Scientist: The starting design is a nanobody against an Hpt domain-containing protein from Desulfobacterales.

Target: MDLKILADKLGLDLEDIKELLELYIETTTADLIELKGAIDAKDASLAHAKAHSIKGGSGNLGLDKMYELAKEIDDLARVNALDGLDNIAQVMQETFNSLVEEFEQSN

Nanobody: QVQLVESGGGLVQPGGSLRLSCAASRSIAEFYIVGWYRQAPGKERESVASHRRSGSIYYADSVKGRFTISRDNAKNTVYLQMNSLKPEDTAVYYCTTIMPSGILVSWGQGTQVTVSS

Predicted structure:
């Protein structure tokens, strides 16, 4: 990810963008753990809540791939269509891991 | 969704003081970052002050020692005390917040501060 592009899009300086991304990473790390648990437990309501949270944060940051994956899970969980969500959640986890590696390497 | 309403702007002479307020629609104890930005005519928006999750407070070099960010959790209000104001502080001042859930970046409508003799 390019911090300058995000900063320009959001009208924030680089220090505030770094704090925002740290918050996104922290909250999304927790949400992904809970989402996996919800899918494994067939808990559609919890899966919807966690996917919705990831979708919101991803959309606010313009993280398009994370947003689209979270939206797909959110839409399906909202109607209790849980089959195959574990595959989509795995792709989202891998996408998130790559994003975290980019951020930790900074610039 | 957080709604923010700034107030306290106005016209003031150089050397004067103003206190800006930002009333929030939700508890400000929940904010990850609370901050003030400003935008002068023909310039880009710039960070003025922020209270960060780490506990640190950031001030732009141009305002250090003159401006103080604070908050009153009971009133859900964030303040910017601006002392020793200069003509170059003339700008629209915006309050911003970042929430932990959903990574919400909220902005107020802005309040005009004009420093002129």

How does it sit, numbering each chain sequentially?

Colleague: All structures and binding verdicts here are computed, not measured. The site is mostly helical. In CDR3, I103 rests against the target's L20, L23, Y24, G57 and L61. CDR2's arginines pair with target carboxylates, CDR1 meets target E19 and L23, and framework Y37 and W107 cover target loop residue L12.

Scientist: Take I103F, at that nonpolar contact. Against the start, is it better, worse or a tie?

Colleague: A predicted tie, so the start remains the current lead. The ring also reaches target T27, but the backbone hydrogen bond to target N60 and binder R52's salt bridge to target E15 disappear, perhaps cancelling the gain.

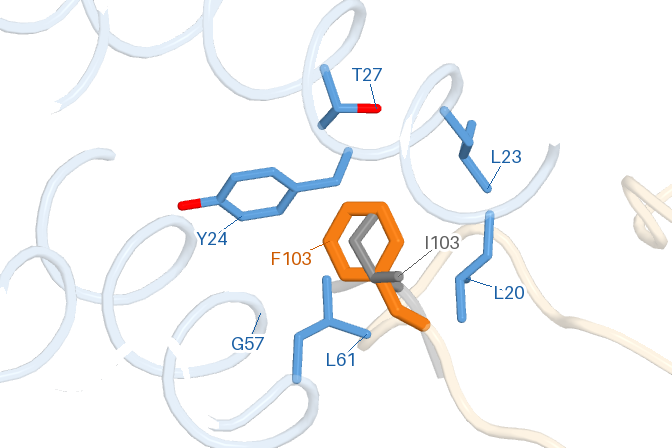
I103F beside target L20, L23, Y24 and T27, with the old side chain gray, the new orange and target residues blue. Throughout, dashed lines are the polar contacts of just the one model drawn; the text counts only contacts that most of the models share.

Scientist: R52 forms salt bridges with target E15 and D16 and leans on E19. Is R52N deleterious?

Colleague: Yes, it is predicted to be, with no reliable pose. Short, neutral asparagine probably cannot span those acids.

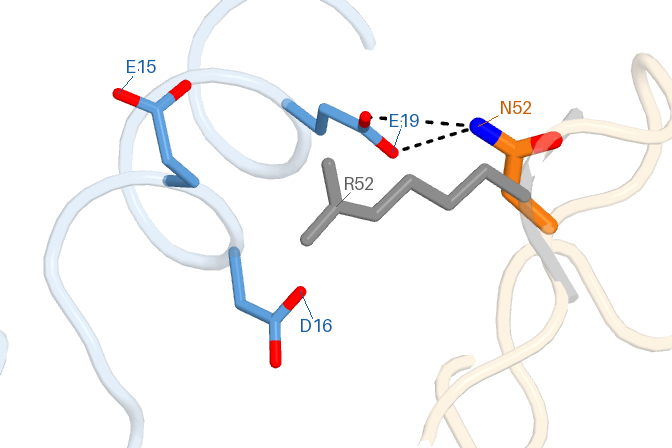
R52N with target E15, D16 and E19.

Scientist: How do R53V, Y58A, M99L and L104F together change affinity? R53 pairs with target E26; the others graze target D13, L23 and N60, respectively.

Colleague: They probably lower it, and the placement becomes uncertain. Losing the salt bridge may matter, but the mutations can't be separated.

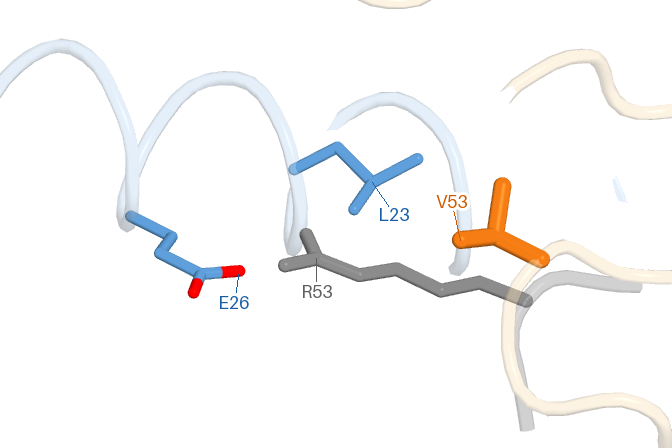
R53V with target L23 and E26.

Scientist: R52L with R53L replaces the arginines paired with target E15, D16 and E26. How would you tag that candidate?

Colleague: Worse, by prediction, without a convincing pose. Leucines offer those carboxylates neither charge nor hydrogen bonds, which likely hurts.

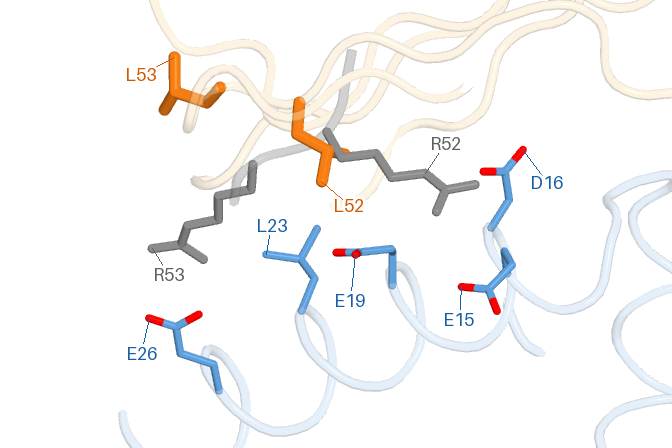
R52L and R53L laid onto the earlier pose, near target E15, D16, E19 and E26.

Scientist: Is R52W with Y58R deleterious? It changes the arginine at target E15 and D16 and the CDR2 tyrosine skimming D13.

Colleague: No, it is predicted to be neutral, and the current lead stays. W52 lies against target E19 and, like binder S50, hydrogen-bonds to D16. R58 forms a salt bridge with target D13 and contacts E15. These contacts plausibly compensate for R52's.

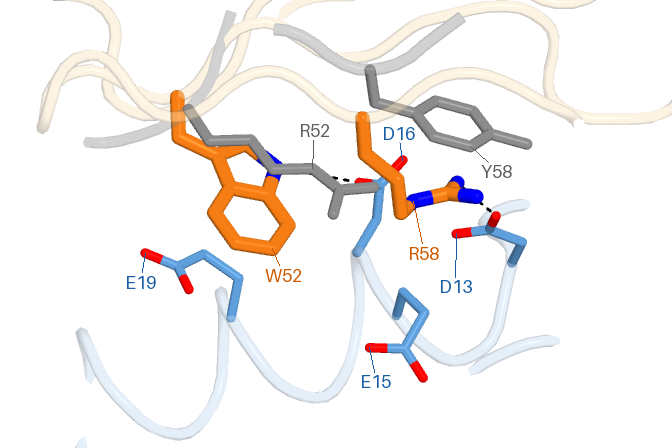
R52W and Y58R with target D13, E15, D16 and E19.

Scientist: What do Y32D, I33L, R52K and L104F do to affinity? Y32 hydrogen-bonds to target E19 and touches L23, I33 and R52 also meet E19, and L104 brushes N60.

Colleague: They probably lower it; no dependable pose emerges. Aspartate near target E19 could be repelled, though any of the mutations might contribute.

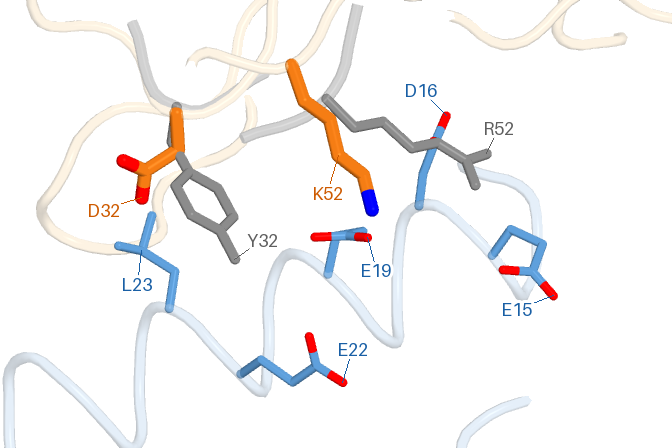
R52K and Y32D laid onto the earlier pose, near target D16, E19, E22 and L23.

Scientist: Tag R52N with I103V, changing both the arginine among the target's acids and the isoleucine among its leucines.

Colleague: Predicted worse, with the binding mode unresolved. R52N alone already does that, so valine's effect is unclear.

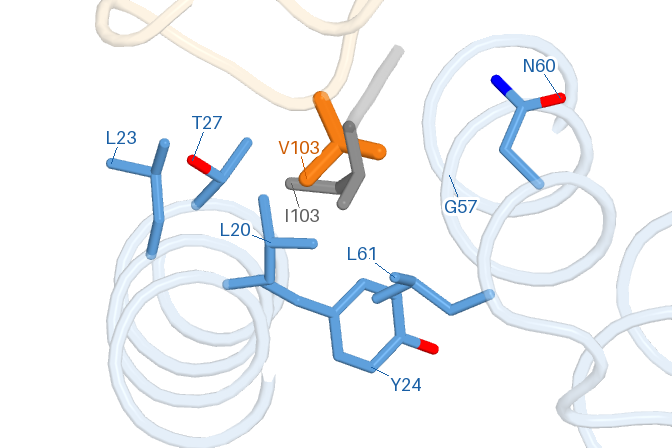
I103V with target L20, L23, Y24 and L61.

Scientist: Are Y32E, I33K, S50T and V105I deleterious together? The first two sit on target E19, S50 is just within reach of D16, and V105 of L12 and L20.

Colleague: Yes, in the prediction, which finds no trustworthy pose. Charges replacing CDR1's packing residues may be responsible, but that isn't isolated.

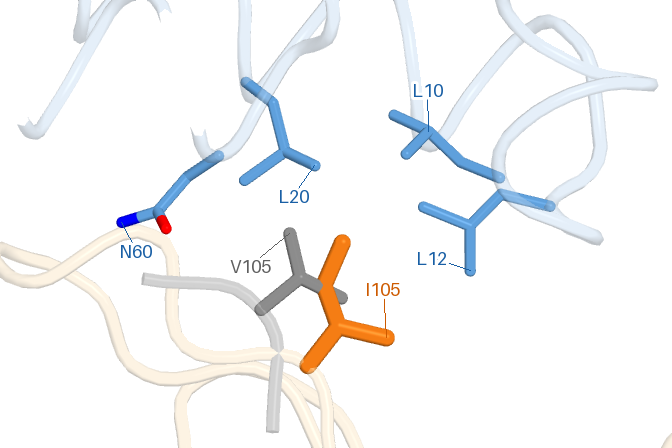
V105I with target L10, L12 and L20.

Scientist: How does Y58R with G102D affect affinity? Y58 grazes target D13, and G102's backbone hydrogen-bonds to target N60.

Colleague: It probably raises it, making this the current lead. R58 forms salt bridges with target D13 and D16 and contacts E15. D102 keeps the backbone bond to N60, while binder I103 loses its own. Charge pairing is an attractive explanation, but neither mutation appears alone.

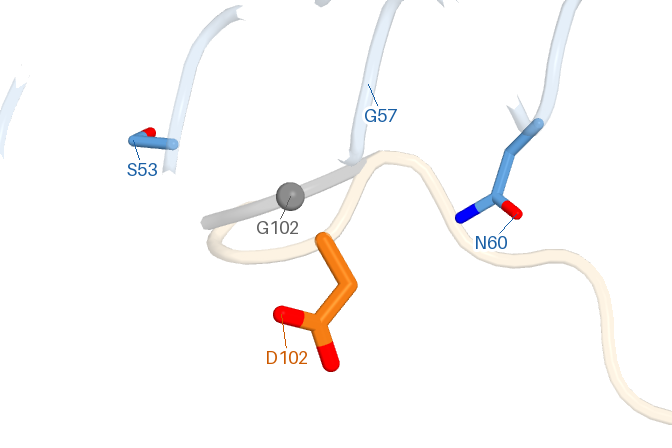
G102D with target S53, G57 and N60.

Scientist: On that new lead, how would you tag I98D? This CDR3 isoleucine rests on target L20.

Colleague: Far worse, as computed, with no credible pose. Burying a carboxylate against leucine, near target D16, is probably costly.

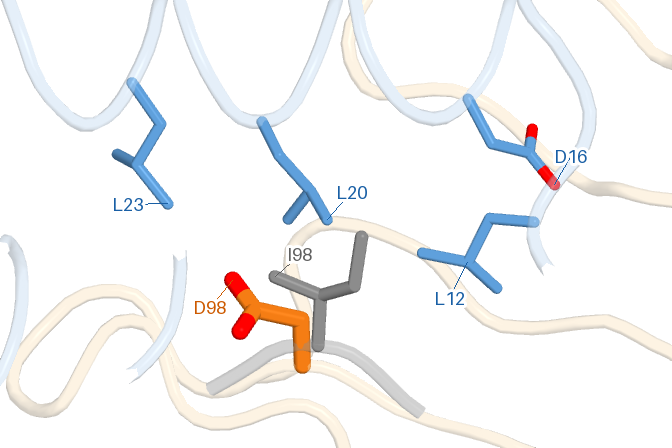
I98D with target L12, D16, L20 and L23.

Scientist: Is the combination Y32L, I98Y, S101N and I103W deleterious? Y32 touches target E19 and L23, I98 meets L20, S101 has no stable contact, and I103 fills the nonpolar patch.

Colleague: Yes, severely so in the model, and placement is doubtful. Tyrosine and tryptophan together may crowd target L20, though the cause is uncertain.

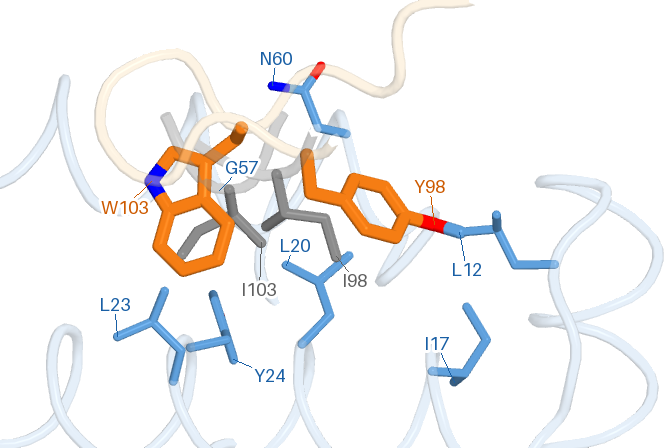
I103W and I98Y with target L12, L20, L23 and Y24.

Scientist: What about affinity with R58H and I103G? R58 pairs with target D13 and D16, and I103 covers the patch around Y24.

Colleague: It probably falls sharply, with no reliable pose. Histidine is shorter and mostly neutral, and glycine leaves the patch bare; either could explain it.

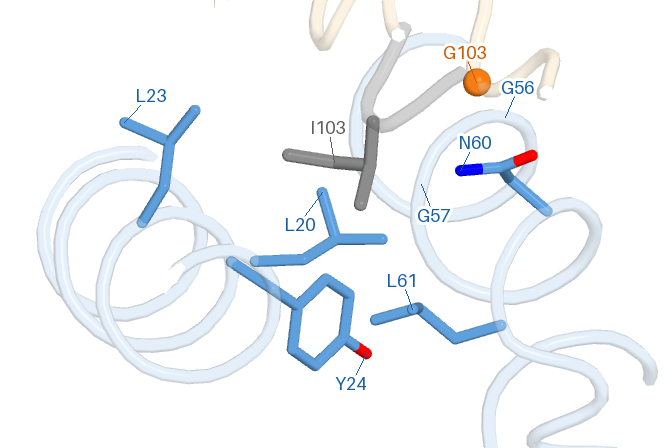
I103G with target L20, L23, Y24 and L61.

Scientist: Tag R52S with I103R. In the current lead, R52 pairs with target E19, while I103 still meets the target's leucines.

Colleague: Predicted far worse, without a settled pose. Serine gives up the salt bridge and arginine brings charge to a nonpolar surface, so both are suspects.

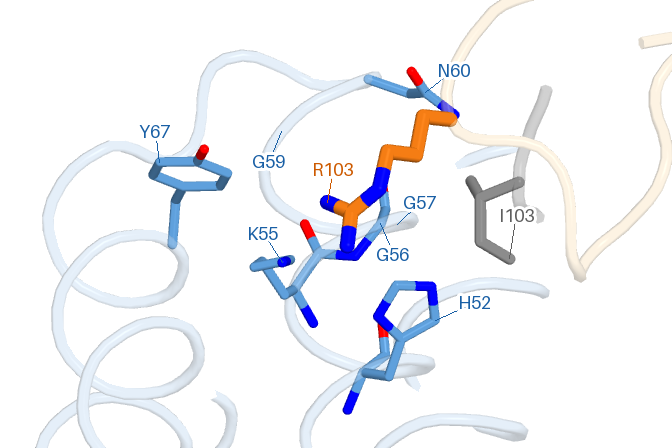
I103R laid onto the earlier pose, near target K55, G56, G57 and N60.

Scientist: S101 in CDR3 makes no lasting contact with the target. Is S101A deleterious?

Colleague: No, it is predicted to be advantageous and becomes the current lead. Alanine makes no lasting contact either, but binder D102 now touches target G56, and W107 hydrogen-bonds to target L10's backbone. The effect seems indirect, perhaps through loop shape.

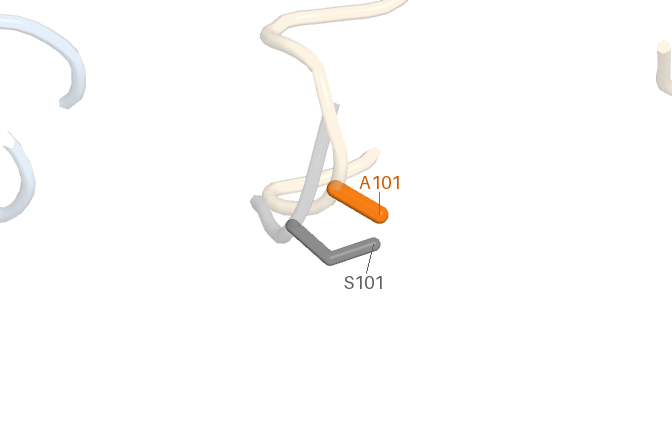
S101A, with no target residue close enough to draw.

Scientist: How do Y32F, I33L, R52W and I103F change affinity? Y32 now touches target L23, I33 and R52 meet E19, and I103 occupies the nonpolar patch.

Colleague: They probably raise it, and all carry forward. W52 hydrogen-bonds to target D16 and lies across D16, E19, L20 and L23. F103 adds target T27, F32 keeps L23, and L33 only skims D16. Binder S47, S50 and L104 gain contacts, while P100, D102 and V105 lose some. Broader aromatic packing may explain it, but I103F alone and R52W with Y58R only tie on the starting design, so context seems to matter.

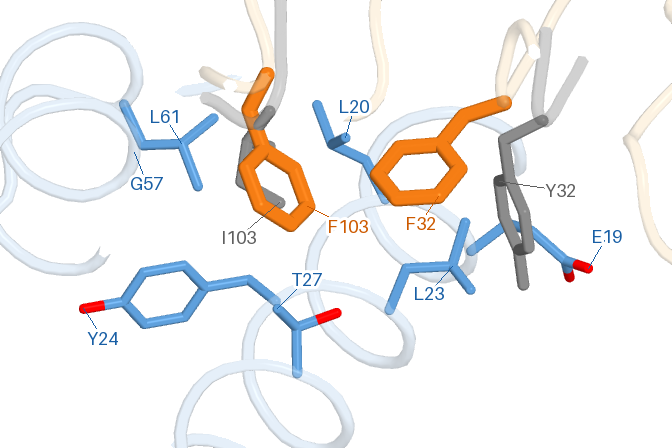
I103F and Y32F with target E19, L20, L23, Y24 and T27.

Scientist: Tag D102L with F103V. D102's backbone bonds to target N60, and F103 spans the patch out to T27.

Colleague: Far worse, by prediction. L102 keeps the bond and touches target G56, but V103 loses target L23 and T27, and binder W52 loses its packing against target D16, L20 and L23. Small gains in CDR1 and at binder P100 apparently don't compensate. Valine may underfill the patch, though it isn't isolated.

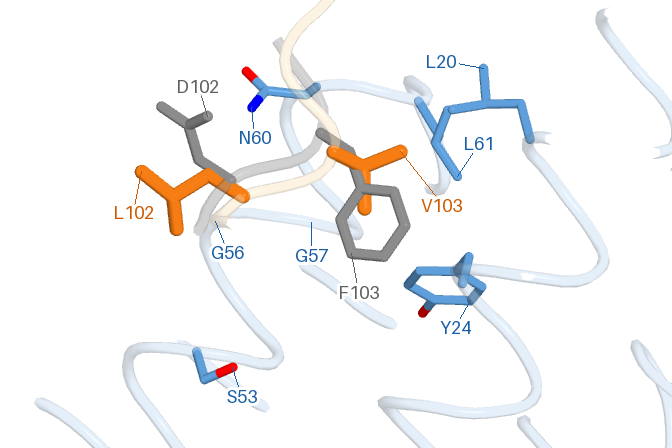
F103V and D102L with target L20, Y24, G56, N60 and L61.

Scientist: Is I28L with S56R deleterious? I28 in CDR1 has no persistent target contact, and S56 in CDR2 grazes target E19.

Colleague: Yes, it is predicted to be. L28 still lacks steady contact. R56 gains a salt bridge with target E19, but binder S50 and W52 lose their hydrogen bonds to target D16, possibly a poor trade.

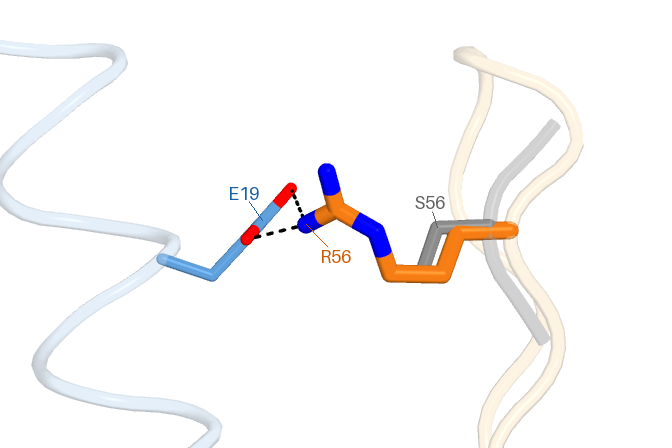
S56R with target E19.

Scientist: Which design comes out best overall?

Colleague: The one carrying Y32F, I33L, R52W, Y58R, S101A, G102D and I103F. It is predicted to bind far better than the start, with a confidently modelled interface.

Final sequence: QVQLVESGGGLVQPGGSLRLSCAASRSIAEFFLVGWYRQAPGKERESVASHWRSGSIRYADSVKGRFTISRDNAKNTVYLQMNSLKPEDTAVYYCTTIMPADFLVSWGQGTQVTVSS

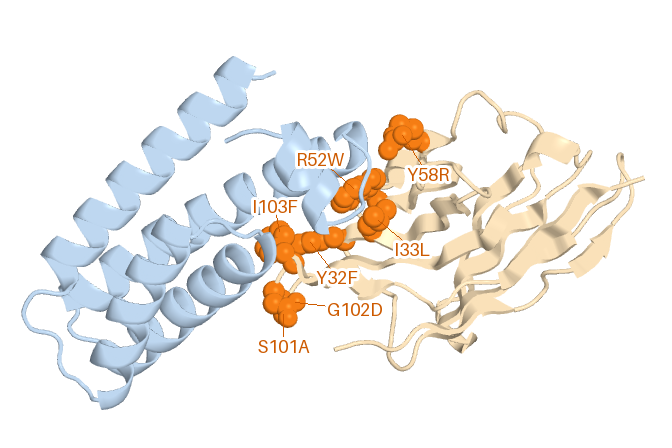
The final complex, with the target pale blue, the binder pale orange and side chains differing from the start as orange spheres.

Scientist: So what does this target want from a binder?

Colleague: The predictions favor nonpolar packing beside a polar network. Over the target's L20, L23, Y24 and L61, that means phenylalanine or isoleucine at binder 103, isoleucine at 98 and an aromatic at 32. For the target's acidic stretch from D13 to E19, they favor arginine at binder 58 and a large hydrogen-bond donor at 52, tryptophan or arginine, with Y37 and S50 also bonding to target D16. Binder W107 and V105 cover target L12, the backbone at 102 holds target N60, and alanine suits 101.

They disfavor aspartate at binder 98 and asparagine at 52. With less certainty, because those mutations come in groups, they also argue against acids at 32, small or charged residues at 103, and a new salt bridge that costs the hydrogen bonds to target D16.